# Shaping a minibinder against a DjlA domain protein

Our target was the co-chaperone DjlA N-terminal domain-containing protein from Myxococcota.

Target sequence: MNFDARLLTTFQAIHAKPSPAEASAIIDVARLAAAADKRSDIAETMVLIGISHMICEMAGIQDLDLSHKIDANRLLSIGEHLVPNGARELAFACAYLVVFQDLDLTPEEKQLIDALPGALVLDPDRAKQLGTEMEALVRSSRG

Starting binder: SSEKEKKKVEEMKEKLKELREEAEELKKNRPKKSEEDEEMDEIIEQFLNLNEKNIEYREKKLQ

Predicted complex (target, then binder):
């Protein structure tokens, strides 16, 4: 099974059919994670685009405009839009994938990943499990 | 139970305190602030503020 098929299967196991509003919020969390990475490069941008495309397909919508800036008020509302636990988990998983794509977390990326579970109202043990799963997916893609 | 929920809230508060201390330490260890550093600090602060809001919400439900 190729990486895209494994990723889709994993995302569907977390939250199979996000609503359009959930998809937008999930992608915005991943975009914020990408913005926090000082080492932002074309590889990270391609990962973000691929994740965005997959989430939009799962939601049954066309790809979203990724060029729009996210302000502070949007972040405060994101948690309110991610009502089902599965949507909050998928947002965390996507953010984790973006920052871990090169098999390393800078201190700033680690700070953001450590702050995300409380910001997304996720059980800390579950967030750790999701992170371990995302790391395994990334490592397995290196072959 | 209410006792289990109170303990969880206290754990969240302790975690938030740790996160804020780590965020301040990262800022202090930079010899020169860049625009990228300032944007990153703002994003991290926003997540920490959301943590605090969520803790406050859970505390209100305990009353």
């Amino acid at each position: 099974m190729n990486f895209d098929a494994r990723l889709l299967t994993t995302f569907q196991a977390i939250h199979a059919k996000p609503s359009p509003a959930e998809a937008s919020a999930i992608i915005d969390v991943a975009r914020l994670a990408a913005a926090a990475d000082k080492r932002s490069d074309i590889a990270e941008t391609m990962v973000l685009i691929g994740i965005s495309h997959m989430i939009c397909e799962m939601a049954g919508i066309q790809d979203l405009d990724l060029s729009h800036k996210i302000d502070a008020n949007r972040l405060l509302s994101i948690g309110e839009h991610l009502v089902p636990n599965g949507a909050r988990e998928l947002a965390f998983a996507c953010a984790y994938l973006v920052v871990f794509q090169d098999l390393d977390l800078t201190p700033e990326e680690k700070q953001l990943i450590d702050a995300l579970p409380g910001a997304l109202v996720l059980d800390p043990d579950r967030a750790k499990q999701l992170g371990t799963e995302m790391e395994a997916l990334v490592r397995s893609s290196r072959g | 139970s209410s006792e289990k929920e109170k303990k969880k809230v206290e754990e969240m508060k302790e975690k938030l305190k740790e996160l804020r201390e780590e965020a301040e330490e990262l800022k202090k260890n930079r010899p020169k602030k860049s625009e990228e550093d300032e944007e990153m600090d703002e994003i991290i602060e926003q997540f920490l503020n959301l943590n605090e809001k969520n803790i406050e919400y859970r505390e209100k439900k305990l009353q």

Every structure here was computed, and every effect came from a prediction model's assessment of the interface rather than from measurement.

## The contact faces of the two helices

We began on the binder's second helix, with p.Asn51Ser. The asparagine had hydrogen-bonded to the backbone of target Ala115 and rested against Gly118. This edit was expected to reduce affinity sharply. The binder could no longer be placed reliably, suggesting that this version of the interface depended on the asparagine's reach.

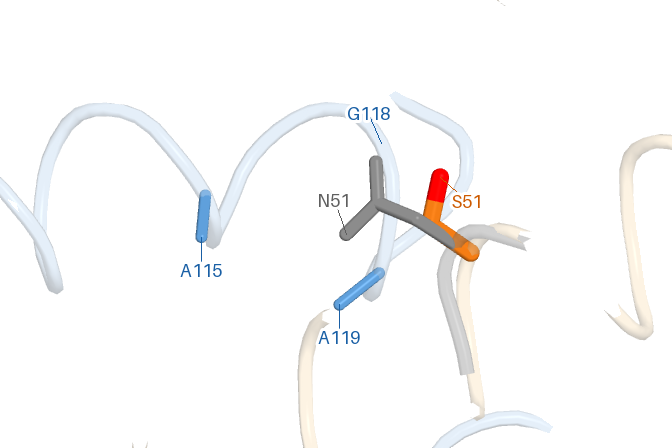
The edit p.Asn51Ser, overlaid on the earlier pose, with the old side chain gray, the new one orange, and target Ala115, Gly118 and Ala119 blue. Only one of the repeated predictions is pictured each time, with dashes for its possible hydrogen bonds; the text goes by what most predictions agree on, which may be fewer bonds.

The starting design stayed as our template, the best design so far, and the next step was p.Ile43Leu. On the same helix, Ile43 had nestled against target Leu32 and Ala35. The swap was expected to reduce affinity, and it left the binding pose uncertain. Both residues are hydrophobic and equal in size, so the position of the branch probably mattered.

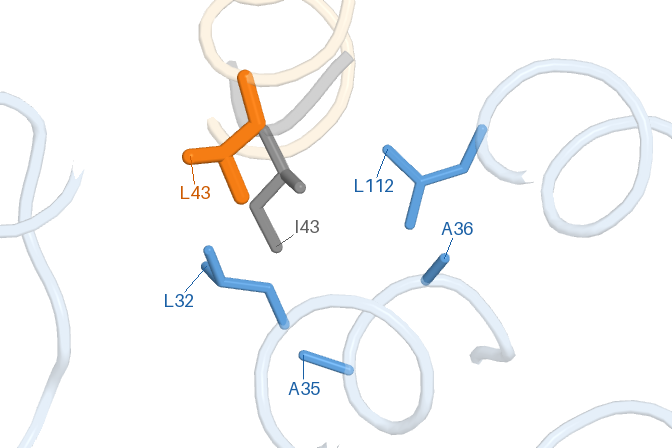
The edit p.Ile43Leu beside target Leu32, Ala35, Ala36 and Leu112.

Over on the first helix came p.Leu26Tyr, at a leucine that had touched target Pro107, Glu108 and Gln111. Reduced affinity was the prediction. No dependable complex emerged, but a long aromatic side chain may have been too much for that space.

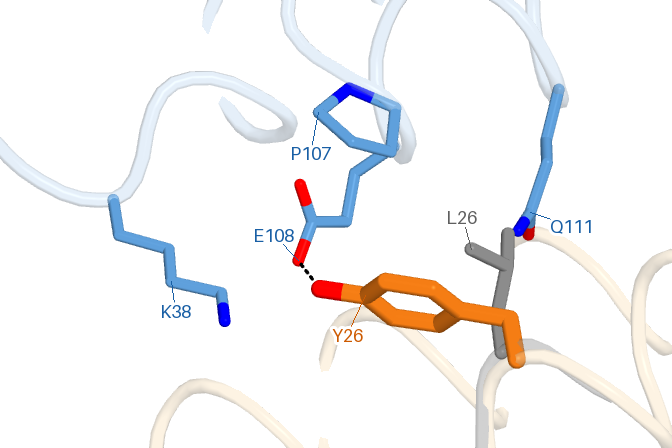
The edit p.Leu26Tyr with target Lys38, Pro107, Glu108 and Gln111.

What about p.Leu26Trp, replacing the same leucine against the same target residues? That was expected to reduce affinity greatly. Again the pose was unresolved, although the larger ring faring worse fitted the idea of limited room.

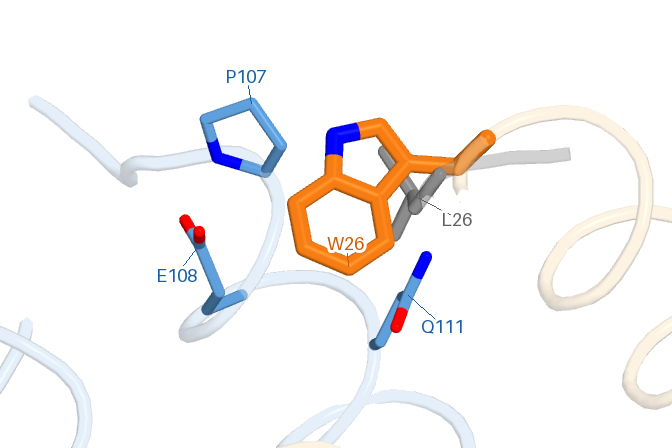
The edit p.Leu26Trp with target Pro107, Glu108 and Gln111.

Back on the second helix, p.Asn54Val replaced a residue that had hydrogen-bonded to the backbone of target Gly118 and Ala119 while touching Val121. Affinity was expected to fall steeply, and the binder found no convincing placement. Valine's side chain cannot form hydrogen bonds, which was the likely cost.

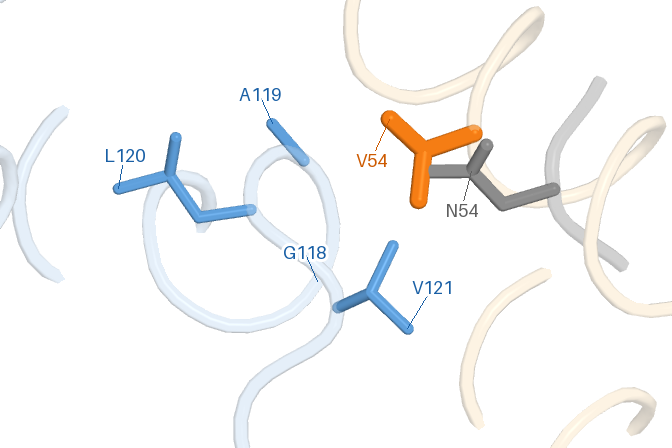
The edit p.Asn54Val near target Gly118, Ala119, Leu120 and Val121.

## The core of the second helix

The step p.Met40Phe changed a methionine that had lain against target Ala36, Lys38 and Glu108. It was expected to enhance affinity greatly. The ring kept the contacts with Ala36 and Glu108 but let go of Lys38, and binder Ile44 now reached target Leu112. A rigid hydrophobic ring plausibly seated the helix better than a flexible chain had. This design became the template.

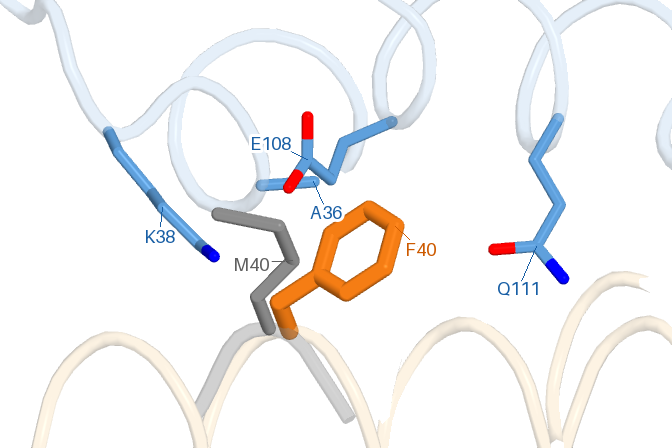
The edit p.Met40Phe among target Ala36, Lys38, Glu108 and Gln111.

Then came a pair, p.Phe47Ala/p.Asn51Ser. In the template, Phe47 had pressed against target Leu75, Leu112, Leu116 and Ala119, while Asn51 had bonded to the backbone of target Ala115 and touched Gly118. Together, the edits were expected to enhance affinity by a wide margin, and both joined Phe40 in the template.

Ala47 only grazed target Leu75, Ala115 and Ala119, and Ser51 kept just the Gly118 contact. The gains appeared next door: binder Gln46 bonded to the backbone of target Ala72 and touched Leu76, and binder Leu50 met target Gly79, although binder Leu19 lost target Ala115. Removing bulk may have let the helix settle differently. Remember that Ser51 alone had fared badly in the starting design. Its effect apparently depended on its neighbours, and neither edit could be credited separately.

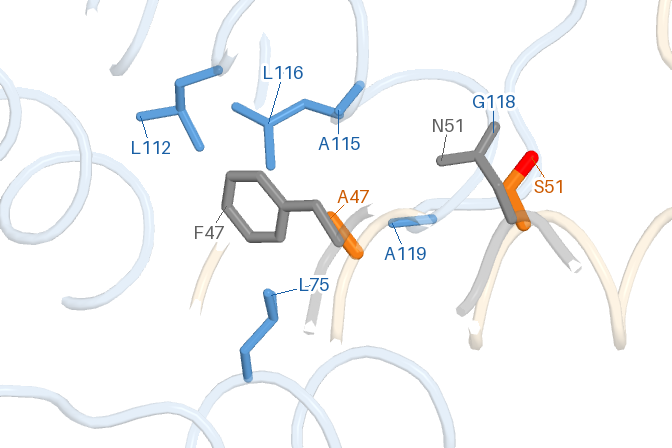
The edits p.Phe47Ala/p.Asn51Ser with target Leu75, Leu112, Ala115, Leu116, Gly118 and Ala119.

## The loop and the flanks of the interface

With p.Ser2Leu/p.Asp41Phe, each helix changed at a position that had made no lasting contact with the target. The pair was expected to reduce affinity sharply. Neither new residue engaged the target either, yet the interface shifted. Binder Glu39 lost its salt bridge to target Lys69, and binder Gln46 lost its bond to target Ala72 and its contact with Leu75. In exchange, binder Arg30 formed a salt bridge with target Glu108, and the backbone of binder Leu19 bonded to target Gln111. The harm was presumably indirect, and I could not assign it to one edit.

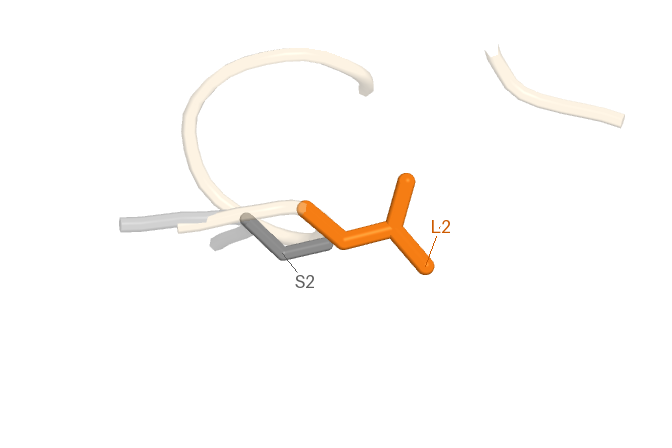
The edit p.Ser2Leu, with no target residue near enough to draw.

In the binder's loop, p.Lys32Glu reversed the charge of a residue without a regular target partner. Affinity was expected to stay about the same. The glutamate found no partner either, which probably explained the indifference, and the template kept its lysine.

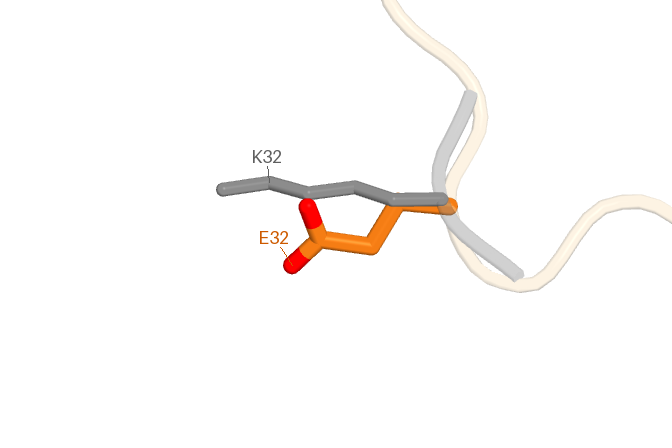
The edit p.Lys32Glu, with no target residue within drawing range.

Next was p.Arg30Tyr/p.Ile43Thr. The loop's Arg30 had sat near another positive charge, target Lys38, and Ile43 had leaned on target Leu32 and Ala72. A large reduction in affinity was expected, with no trustworthy pose to inspect. Small, polar threonine might have suited that hydrophobic patch poorly, but this step could not separate the two edits.

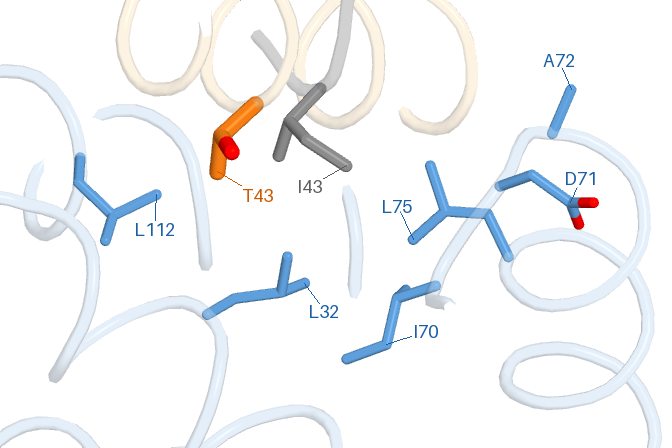
The edit p.Ile43Thr with target Leu32, Ile70, Asp71, Ala72, Leu75 and Leu112.

In p.Lys15His/p.Lys60Ala, the first-helix lysine had just brushed target Asp114, and the second-helix lysine had lacked any persistent contact. The pair was expected to leave affinity essentially unchanged, and it was not kept. His15 brushed the same aspartate and Ala60 stayed uninvolved, so both positions seemed peripheral.

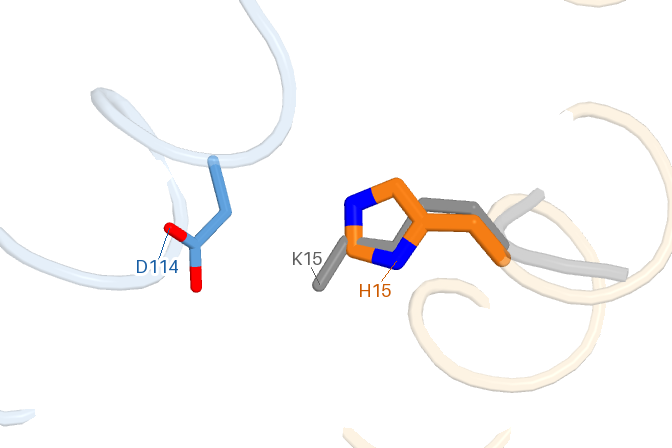
The edit p.Lys15His beside target Asp114.

The edit p.Asn54Val then returned on the current template, where Asn54 still bonded to the backbone of target Gly118 and Ala119 and touched Val121. It was expected to reduce affinity severely, and the complex again became uncertain. The remodelled interface apparently still needed those hydrogen bonds.

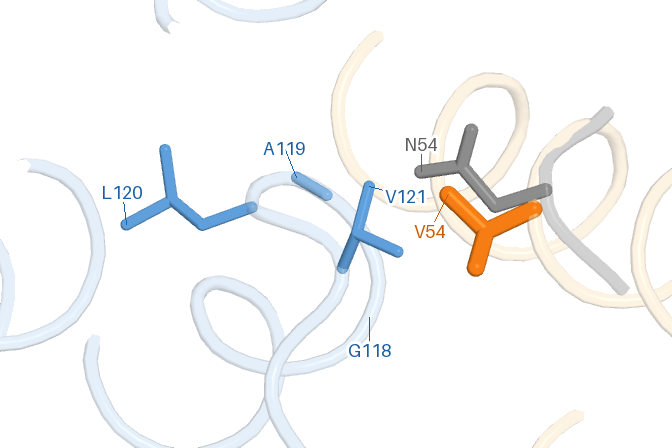
The edit p.Asn54Val, overlaid on the earlier pose, with target Gly118, Ala119, Leu120 and Val121.

And p.Arg30Tyr by itself, removing the positive charge near target Lys38? Affinity was expected to drop markedly. The tyrosine made no stable contact, binder Gln46 lost its bond to target Ala72, and binder Leu50 parted from target Gly79. The local contacts did not explain this, since relieving a repulsion would ordinarily help. It also meant that the earlier paired loss could not be pinned on Thr43.

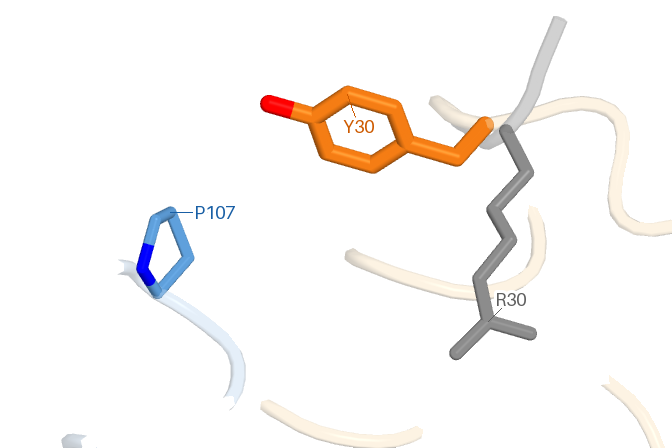
The edit p.Arg30Tyr near target Pro107.

## Polar side chains around the core

The step p.Asn29Lys/p.Gln46Val changed Asn29, at the end of the first helix and without a consistent target contact, along with Gln46, which had bonded to the backbone of target Ala72 and lain against Ala72, Leu75 and Leu76. This combination was expected to reduce affinity. Lys29 made no lasting contact, Val46 kept the packing without the hydrogen bond, and binder Phe40 picked up target Gln111. From this step alone, either edit could have been responsible.

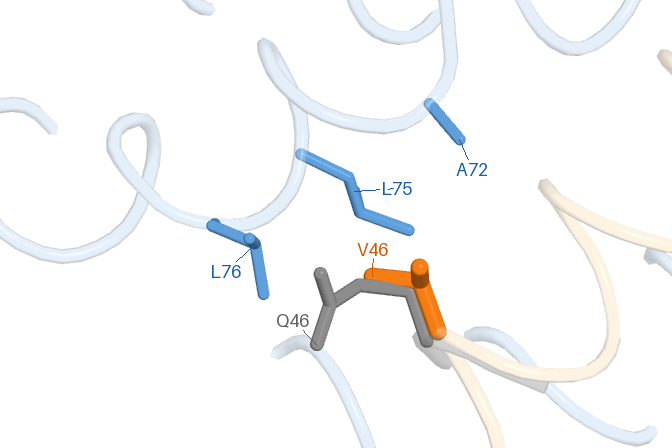
The edit p.Gln46Val with target Ala72, Leu75 and Leu76.

In p.Ala23Asn/p.Asn54Leu, the first-helix alanine had only skimmed target Gln111, whereas Asn54 had held the backbone of target Gly118 and Ala119, beside Val121. The expected result was a steep reduction in affinity, and no reliable pose was found. Leucine, like valine, could not replace the amide's hydrogen bonds, a plausible cause, although Asn23 may have contributed.

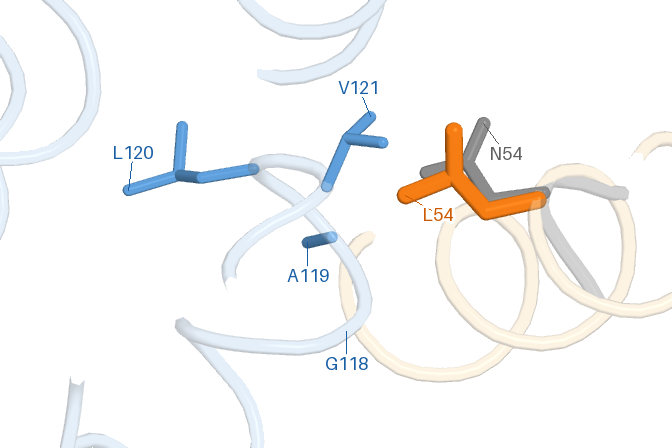
The edit p.Asn54Leu, overlaid on the earlier pose, with target Gly118, Ala119, Leu120 and Val121.

Then p.Gln46Val came alone, at the glutamine that had bonded to target Ala72 and touched Leu75 and Leu76. Affinity was expected to hold roughly level, and the template stayed. Valine touched all three target residues, and binder Phe40 again reached target Gln111. So the hydrogen bond looked dispensable when the packing survived, which pointed to Lys29, alone or in combination, as the source of that pair's loss. The contacts did not say why.

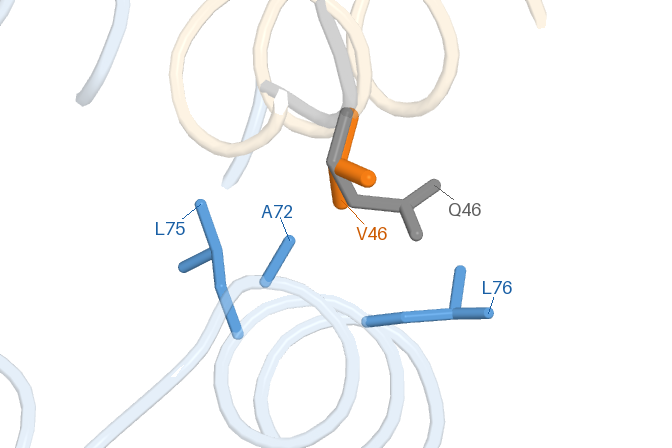
The single edit p.Gln46Val against target Ala72, Leu75 and Leu76.

With p.Gln46Val/p.Ser51Thr, that same glutamine changed together with the serine that had rested on target Gly118. Little change in affinity was expected, and neither edit was carried forward. Val46 packed as before. Thr51 kept Gly118 and bonded to the backbone of target Ala119, while binder Asn54 lost its own bond to that residue. The gain and the loss may simply have cancelled.

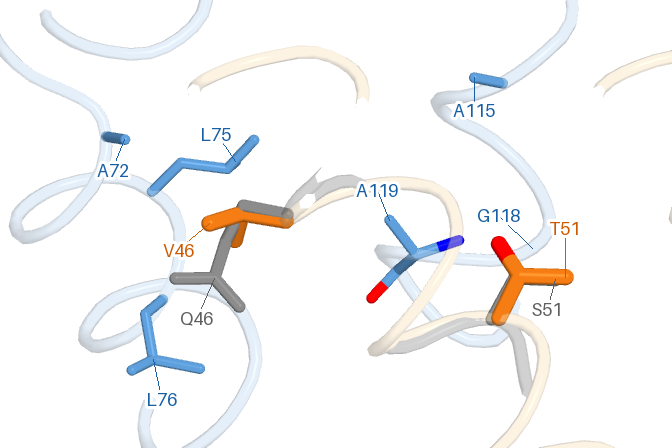
The edits p.Gln46Val/p.Ser51Thr with target Ala72, Leu75, Leu76, Ala115, Gly118 and Ala119.

On the first helix, p.Leu26His replaced a leucine that by now touched only target Gln111. It was expected to leave affinity much as it was, so leucine stayed. Histidine touched target Gln111 and Glu108 and hydrogen-bonded to the latter, and binder Phe40 also met target Gln111. This smaller ring may have fitted where tyrosine and tryptophan had not, though those were tried on a different template.

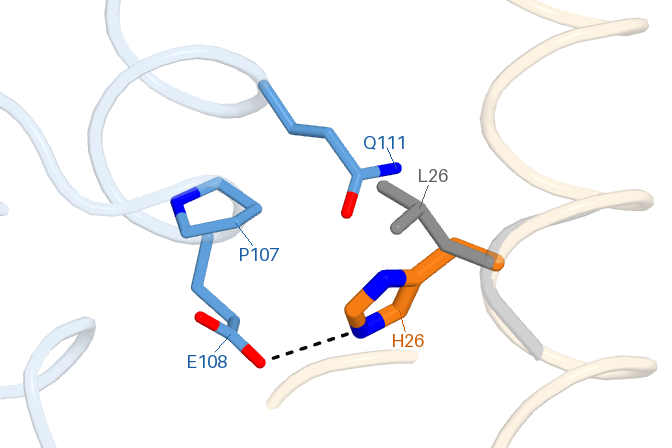
The edit p.Leu26His with target Pro107, Glu108 and Gln111.

## The whole interface

The best design overall carried p.Met40Phe/p.Phe47Ala/p.Asn51Ser. Its interface was predicted with confidence, and the edits together were expected to enhance affinity greatly over the start.

Final binder: SSEKEKKKVEEMKEKLKELREEAEELKKNRPKKSEEDEEFDEIIEQALNLSEKNIEYREKKLQ

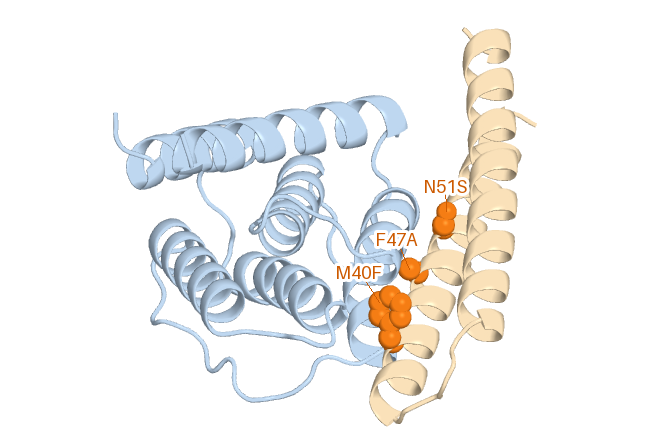
The whole final complex, with the target pale blue, the binder pale orange, and the side chains from p.Met40Phe/p.Phe47Ala/p.Asn51Ser as orange spheres.

So what did this target want? The predictions favored a hydrophobic face along the binder's second helix: aromatic Phe40 against target Ala36 and Glu108, Ile43 against target Leu32 and Ala72, Ile44 against target Gln111 and Leu112, and Leu50 against target Leu75, Leu76, Gly79 and Ala119. Alongside Phe40, they favored small residues at binder positions 47 and 51 together, and an asparagine at 54 to hydrogen-bond with the target's backbone. Binder position 46 accepted glutamine or valine, and 26 accepted leucine or histidine. Around the rim, binder Lys8, Asp37 and Glu39 formed modelled salt bridges with target Asp123, Lys38 and Lys69, respectively, though no edit tested those positions.

On the binder, the predictions argued against hydrophobic replacements at 54 and tyrosine at 30 and, in the starting design, against large rings at 26, leucine at 43 and serine at 51 on its own. They also favored caution just outside the contact face, where pairs containing Lys29 or Phe41 lowered predicted affinity although neither residue steadily touched the target.